# Designing a nanobody against YhbY

The target is YhbY, an RNA-binding protein involved in ribosome assembly, from Acanthopleuribacteraceae. The site combines a helical surface near the start of the chain with a loop at its C-terminal end.

Target sequence, possibly a single domain: MEAMKVTPKQRRFLKAQSHHLKPLIQLGKEGPSAGFLRQLEEQINAHELIKVKVLGNCLAEKEEIEAAVGSVGVTVVQKIGHIYTFFRQREENSNFDLDE

Starting nanobody (VHH): QVQLQESGGGLVQAGGSLRLSCAASGNTSSIFLMGWYRQAPGKEREFVAGIFEGLTYYADSVKGRFTISRDNAKNTVYLQMNSLKPEDTAVYYCAAGTDDTPFDYWGQGTQVTVSS

The two are predicted to dock like this:
Amino acid sequence: MEAMKVTPKQRRFLKAQSHHLKPLIQLGKEGPSAGFLRQLEEQINAHELIKVKVLGNCLAEKEEIEAAVGSVGVTVVQKIGHIYTFFRQREENSNFDLDE
Amino acid sequence: QVQLQESGGGLVQAGGSLRLSCAASGNTSSIFLMGWYRQAPGKEREFVAGIFEGLTYYADSVKGRFTISRDNAKNTVYLQMNSLKPEDTAVYYCAAGTDDTPFDYWGQGTQVTVSS
Repeated sequence: MEAMKVTPKQRRFLKAQSHHLKPLIQLGKEGPSAGFLRQLEEQINAHELIKVKVLGNCLAEKEEIEAAVGSVGVTVVQKIGHIYTFFRQREENSNFDLDE
Repeated sequence: QVQLQESGGGLVQAGGSLRLSCAASGNTSSIFLMGWYRQAPGKEREFVAGIFEGLTYYADSVKGRFTISRDNAKNTVYLQMNSLKPEDTAVYYCAAGTDDTPFDYWGQGTQVTVSS
């Protein structure tokens, strides 16, 4: 599954909608493991737009993290400090209408 | 500064409809995002719907029943609420913001009460 490409307008909207969100998942010392990706898929399917906090004990590099989430079709909306904002739109019953 | 004023709240029977309005005034040229939140007694304020240039987002609890729309010429956002349920009873707040401070401006709220 390939991550959705988002336009600049869509990215602006997603960033703005994410402002009030708190991180649902922490990414710790085991990095982007299979367990992390399973938890990520559960939460992103439930919420579509989520935040994940990268803990100080996580040794995975940015490129490794982003490749891992991309492998399950998740788009990186932004990263501010240690917080990622991730997005994956459900194919059915999405709460977002992103048609330009 | 931006000021937001909600209107259209009231008492309605379950299954009924209401249309909320929110007019923005003041320095409105910087507003991109507008939306609705609600707060039921004893609960935290929760997101309902947001809109930016035709892009929309809805909370799960209202998807398919509520429709957000915006009239940019009037700097007004609307929330059409259909198939109302008692659990929709809350104070509904209009919110607005910019890219830098999304949802930084808030109205005083309008009460919606849905009776069974």

All structures and outcomes here are computed rather than measured, so read every effect on binding as a prediction. Numbering is sequential along each chain and follows no antibody scheme.

Initially, the binder's CDR1 and CDR3 loops meet the target helix around Arg12, Phe13 and Ala16, while CDR2 spans that helix and the target's tail around Asn95 and Asp97. Each mutant is made from, and compared with, the best design so far, called the incumbent.

## CDR contacts along the helix and tail

Does F32W/T56I compromise binding relative to the starting design?

Prediction: No, it's an improvement. In CDR1, Trp32 keeps phenylalanine's contact with target Arg12, and its larger ring also reaches Ala16. In CDR2, Ile56 retains the backbone hydrogen bond to target Asp97, which needs no particular side chain. Binder Glu53 loses its backbone hydrogen bond to target Lys9. The wider packing may explain the gain, though neither mutation is tested alone. Both carry forward.

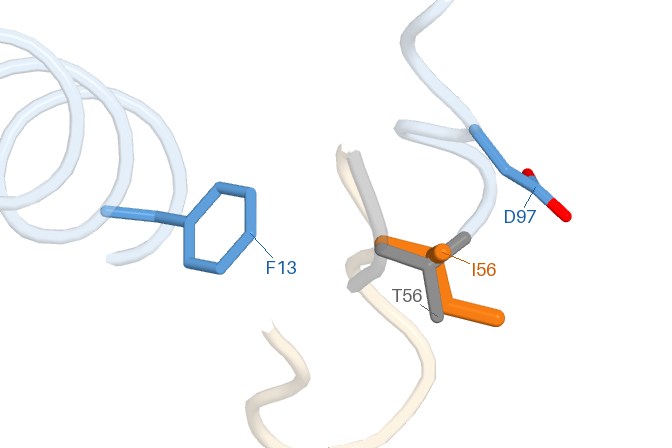
T56I beside target Phe13 and Asp97, with the old side chain gray, the new one orange and target residues blue. The close-ups each come from a single predicted structure, whose polar contacts are dashed; some don't hold up in repeat predictions, and the text doesn't count them.

Is W32F/F103R a weaker or stronger partner for the target?

Prediction: Weaker, it appears. Binder Phe32 lies against target Arg12, Phe13 and Ala16, while position 103 in CDR3 trades a glancing contact with target Gln17 for packing against His20. Binder Asp99 swaps a backbone hydrogen bond to target Arg12 for a salt bridge. These contacts don't clearly explain the decline, and the incumbent stays.

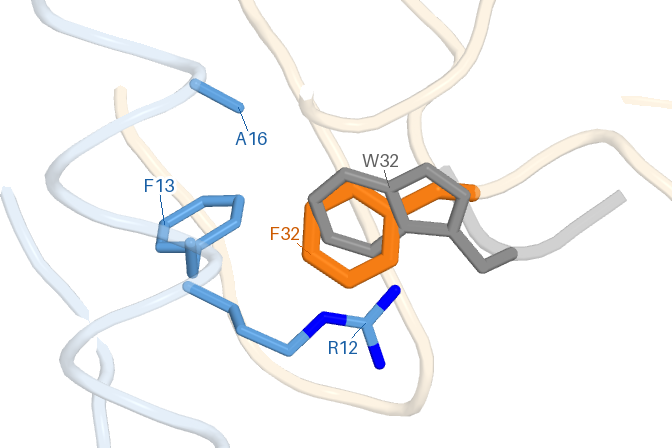
W32F with target Arg12, Phe13 and Ala16.

How does I56T/F103Y fare against the incumbent?

Prediction: It fares better. Binder Phe103 only grazes target Gln17, whereas Tyr103 rests against it and forms a hydrogen bond, plausibly because a hydroxyl suits the glutamine amide. The restored Thr56 keeps the backbone bond to target Asp97, and binder Glu53 regains its own to target Lys9. The new incumbent differs from the start by F32W/F103Y.

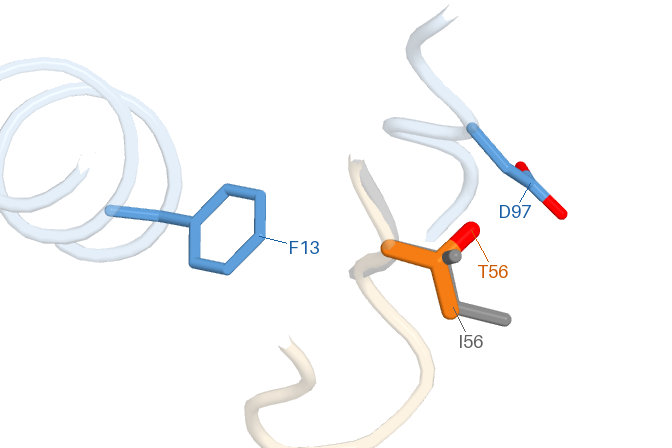
I56T with target Phe13 and Asp97.

Does the nanobody bind better with Y57W/P102Y?

Prediction: No, far worse. In CDR2, Trp57 touches the same target residues as tyrosine: Phe13, Gln17, Asn95 and Phe96. In CDR3, Tyr102 keeps proline's contacts with target Ala16 and His19 and adds Lys15. Binder Glu53 loses its backbone bond, but the contacts hardly explain so large a drop. Extra bulk or the loss of proline's rigidity may be responsible. Neither mutation is kept.

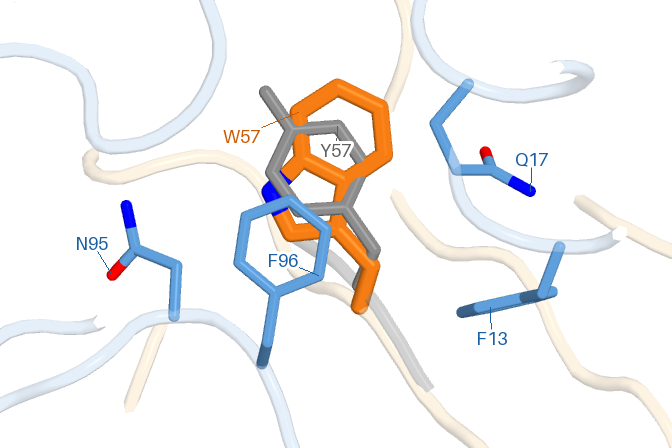
Y57W with target Phe13, Gln17, Asn95 and Phe96.

## Around target Phe13

Does L55P/Y57D represent an improvement in binding?

Prediction: No, a large regression. In the incumbent's CDR2, Leu55 nestles among target Lys9, Gln10, Phe13 and Leu98, and Tyr57 also covers Phe13. The mutant has no reliable modelled placement and is dropped. Proline constrains the backbone and aspartate replaces a ring with a charge, so either could spoil this largely nonpolar packing.

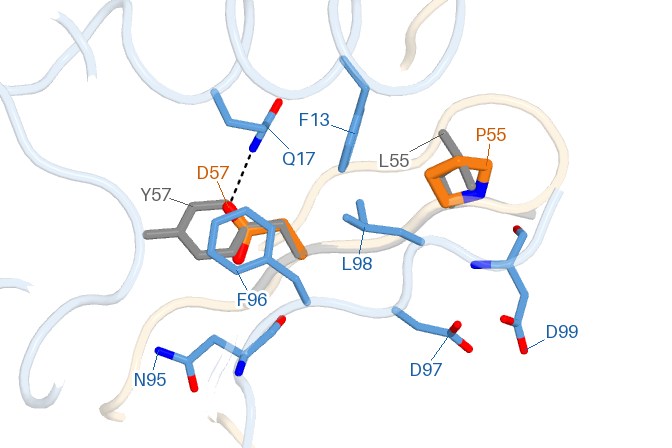
L55P/Y57D with target Phe13, Gln17, Phe96 and Leu98.

How does L33Y/G50L change affinity for the target?

Prediction: It probably lowers it sharply. Leu33 in CDR1 normally leans on target Phe13, while Gly50 in CDR2 just brushes Phe13 and Gln17. Both mutations add bulk near the same target ring, so crowding is possible, but the complex is too uncertain to show it. The incumbent stands.

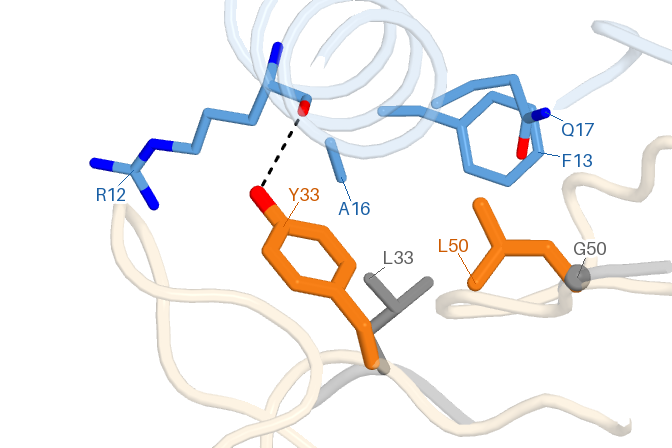
L33Y/G50L with target Arg12, Phe13, Ala16 and Gln17.

Does G54A/L55P compromise binding relative to the incumbent?

Prediction: Yes, severely, and it is discarded. No dependable binding arrangement emerges. Gly54 in CDR2 has only a marginal contact with target Asp97 to lose, whereas binder Leu55 links helix and tail. This repeated setback with Pro55 casts suspicion on it without isolating it.

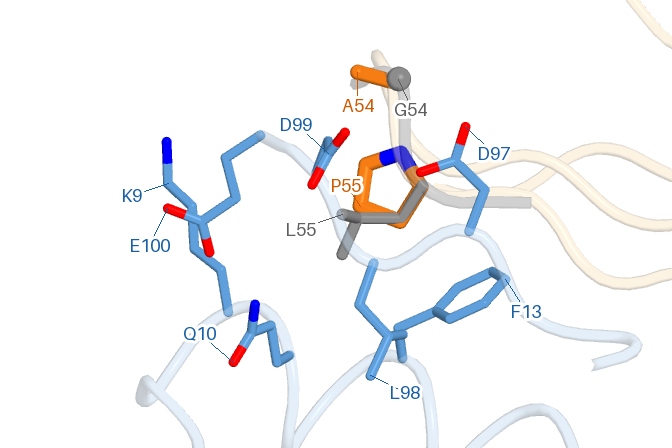
G54A/L55P with target Lys9, Gln10, Phe13, Asp97 and Leu98.

Is F52D/T56R a weaker or stronger partner?

Prediction: Apparently neither. In CDR2, Asp52 gives up phenylalanine's packing against target Lys9, still touches Phe13 and forms a salt bridge with Arg12. Binder Arg56 keeps the backbone bond to target Asp97 and adds a salt bridge to it. Binder Glu53 and Asp99, however, lose their backbone bonds to the helix. Gains and losses may cancel, and the incumbent remains.

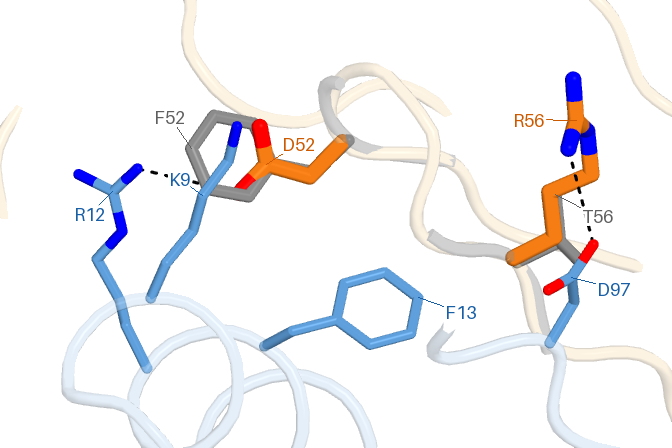
F52D/T56R with target Lys9, Arg12, Phe13 and Asp97.

Briefly, how does W32F/L55R fare against the incumbent?

Prediction: It fares much worse and is not kept. The mutations shrink the binder ring beside target Arg12 and Ala16 and put a positive charge where Leu55 meets target Lys9 and Phe13. Repulsion and poorer nonpolar packing are plausible, although the mutant's contacts cannot be assigned with confidence.

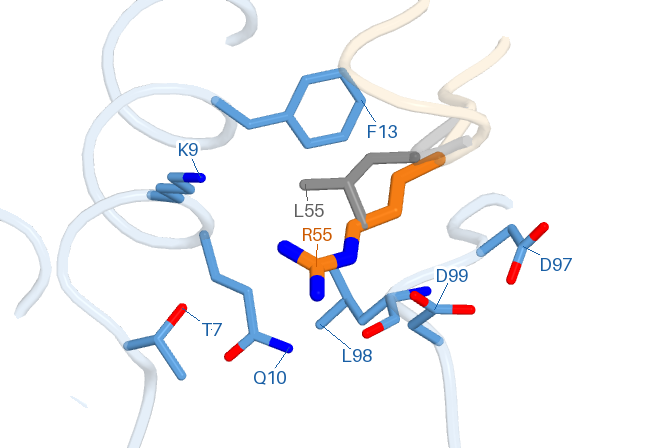
L55R with target Lys9, Gln10, Phe13 and Leu98.

Does the nanobody bind better with L55T/Y103H?

Prediction: No, far worse, so the incumbent holds. Threonine is shorter and more polar than binder Leu55 and may fail to span target Phe13 and Leu98. Histidine may not reach target Gln17 as binder Tyr103 does. Without a trustworthy model of this complex, both ideas remain inferences.

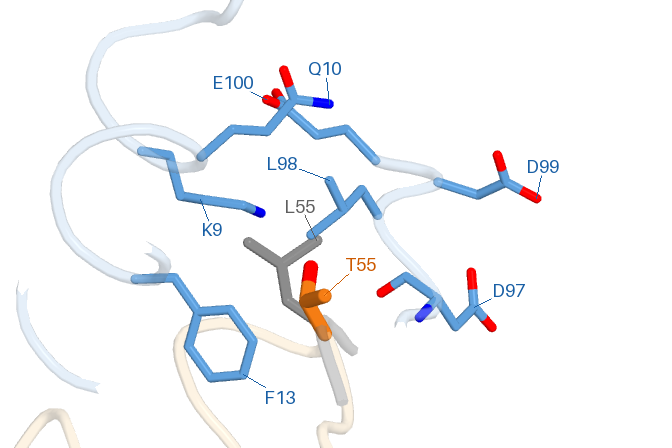
L55T, laid onto the earlier design's pose, with target Lys9, Gln10, Phe13 and Leu98.

Does G50M/L55V represent an improvement in binding?

Prediction: No, a steep regression, and neither mutation is retained. The nanobody again lacks a convincing placement. Valine is nonpolar but shorter than binder Leu55, suggesting that shape matters too. However, binder Met50 adds a side chain near target Phe13 and Gln17 and could share the blame.

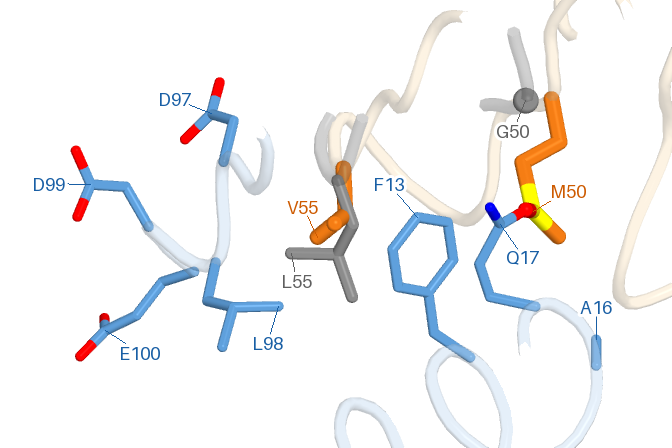
G50M/L55V with target Phe13, Ala16, Gln17 and Leu98.

## Around target Lys9 and Gln17

How does L33Y/E53Q change affinity?

Prediction: It probably lowers it greatly. Binder Tyr33 keeps leucine's contact with target Phe13, adds Arg12 and Ala16, and hydrogen-bonds to the Arg12 backbone. In CDR2, neutral Gln53 hydrogen-bonds to target Lys9 but forfeits glutamate's salt bridge. Binder Trp32 also loses target Ala16, and binder Asp99 loses its backbone bond to target Arg12. The missing charge pair and disturbed neighbors may outweigh the new contacts. The incumbent stays.

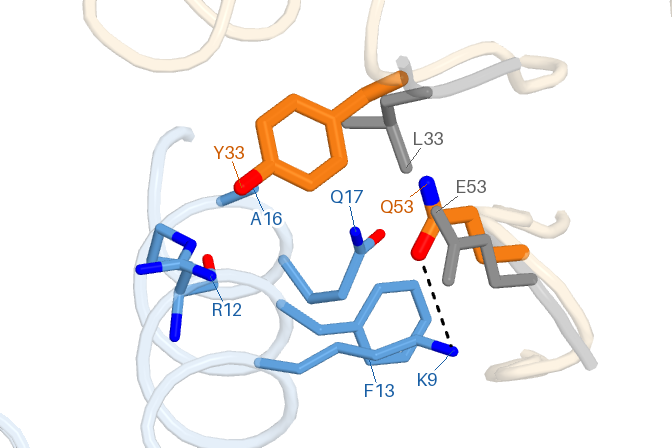
L33Y/E53Q with target Lys9, Arg12, Phe13 and Ala16.

Does G50R/Y103N compromise binding relative to the incumbent?

Prediction: No, it roughly matches the incumbent, without replacing it. Binder Arg50 lies against target Phe13 and hydrogen-bonds to Gln17, so a long side chain can fit here. Binder Asn103 loses tyrosine's hold on target Gln17 and merely skims His20, while binder Pro102 leaves target Ala16. One bond to Gln17 may be compensating for the other.

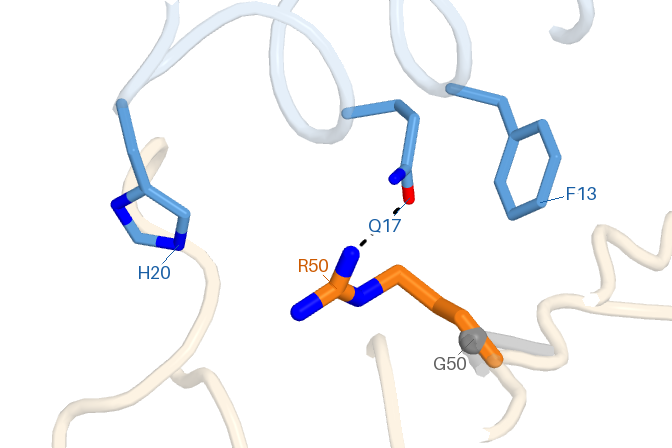
G50R with target Phe13, Gln17 and His20.

Is G54A/Y57H a weaker or stronger partner?

Prediction: Stronger, it appears. Binder His57 preserves tyrosine's packing with target Phe13, Gln17, Asn95 and Phe96 and adds a hydrogen bond to Gln17. Binder Ala54 only brushes target Asp97 and Asp99, and binder Glu53 loses its backbone bond to target Lys9. A compact ring with polar nitrogens may suit this mixed surface, though alanine could also help by restraining the loop. Both mutations join the incumbent.

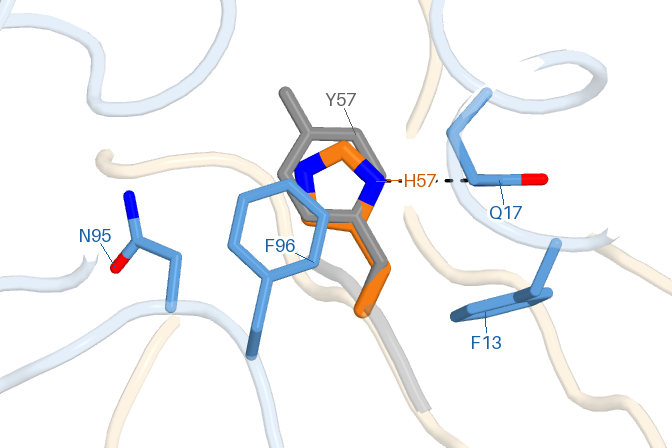
Y57H with target Phe13, Gln17, Asn95 and Phe96.

In short, how does G50R/P102N fare against this incumbent?

Prediction: It fares far worse and is set aside. Binder Arg50 again bonds to target Gln17, but Asn102 loses proline's packing against target Ala16 and scarcely reaches His19. Among other shifts, binder Asp60 loses a salt bridge to target Arg90, while binder Asp100 gains one to target Arg12. Since Arg50 is tolerated in G50R/Y103N, losing proline is the likelier cause, although the backgrounds differ.

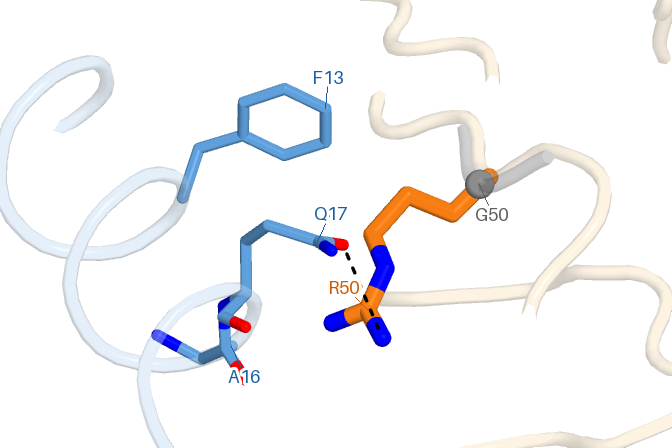
G50R with target Phe13, Ala16 and Gln17.

## The CDR2 turn

Does the nanobody bind better with E53R/A54V?

Prediction: No, much worse. Binder Arg53 replaces the salt bridge to target Lys9 with a nearby positive charge, which probably repels it. Binder Val54 now meets target Glu100, but neighboring Leu55 loses its contacts with target Lys9 and Glu100, and binder Trp32 loses target Ala16. The incumbent is unchanged.

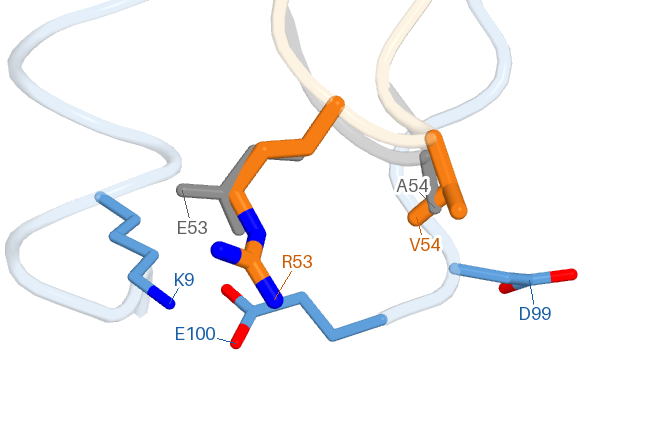
E53R/A54V with target Lys9, Asp99 and Glu100.

Does L55R/D99G represent an improvement in binding?

Prediction: No, a major regression, and it is rejected. No credible pose is found. Binder Arg55 again brings charge into leucine's place near target Lys9 and Phe13. Glycine may also loosen CDR3, where binder Asp99 makes a backbone hydrogen bond to target Arg12.

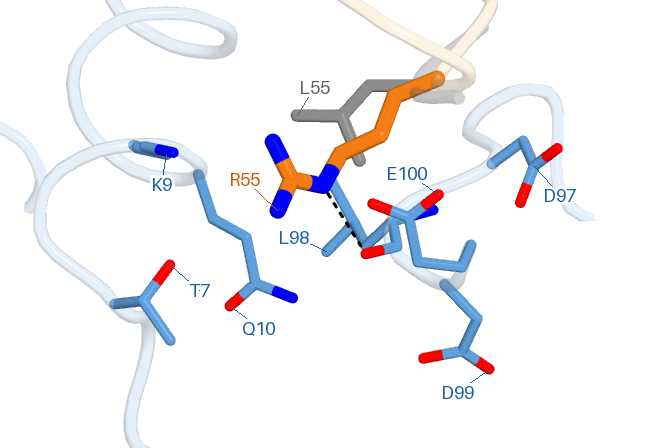
L55R with target Lys9, Gln10, Leu98 and Glu100.

## The whole interface

The best design carries F32W/G54A/Y57H/F103Y. It is predicted to bind far better than the start, and its interface is modelled with confidence.

Final sequence: QVQLQESGGGLVQAGGSLRLSCAASGNTSSIWLMGWYRQAPGKEREFVAGIFEALTHYADSVKGRFTISRDNAKNTVYLQMNSLKPEDTAVYYCAAGTDDTPYDYWGQGTQVTVSS

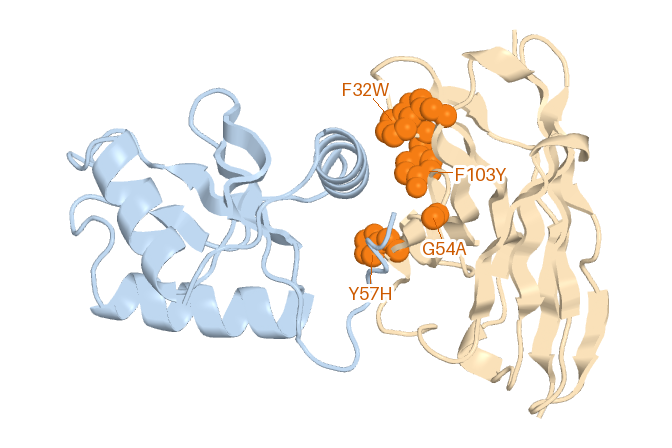
The final complex, with the target pale blue, the binder pale orange and side chains that differ from the start as orange spheres.

What does this target want from a binder?

The predictions favor nonpolar cover for target Phe13, supplied by binder Leu33, Phe52 and Leu55, with Trp32 and Pro102 lying along the helix. They favor rings that can hydrogen-bond to target Gln17, as binder His57 and Tyr103 do, and a negative charge at binder position 53 facing target Lys9. The target's tail is held by backbone bonds from binder Thr56 and Tyr58, supported by framework Asp60 and Lys63. Binder position 56 appears to accept varied side chains.

The predictions disfavor replacing binder Leu55 or Pro102, removing or reversing the charge of Glu53, and enlarging Leu33 to tyrosine. Mutants with leucine or methionine at binder position 50, or tryptophan or aspartate at 57, also fare poorly. Because the mutations come in pairs, each preference is an inference, and the most consistent is to keep Leu55.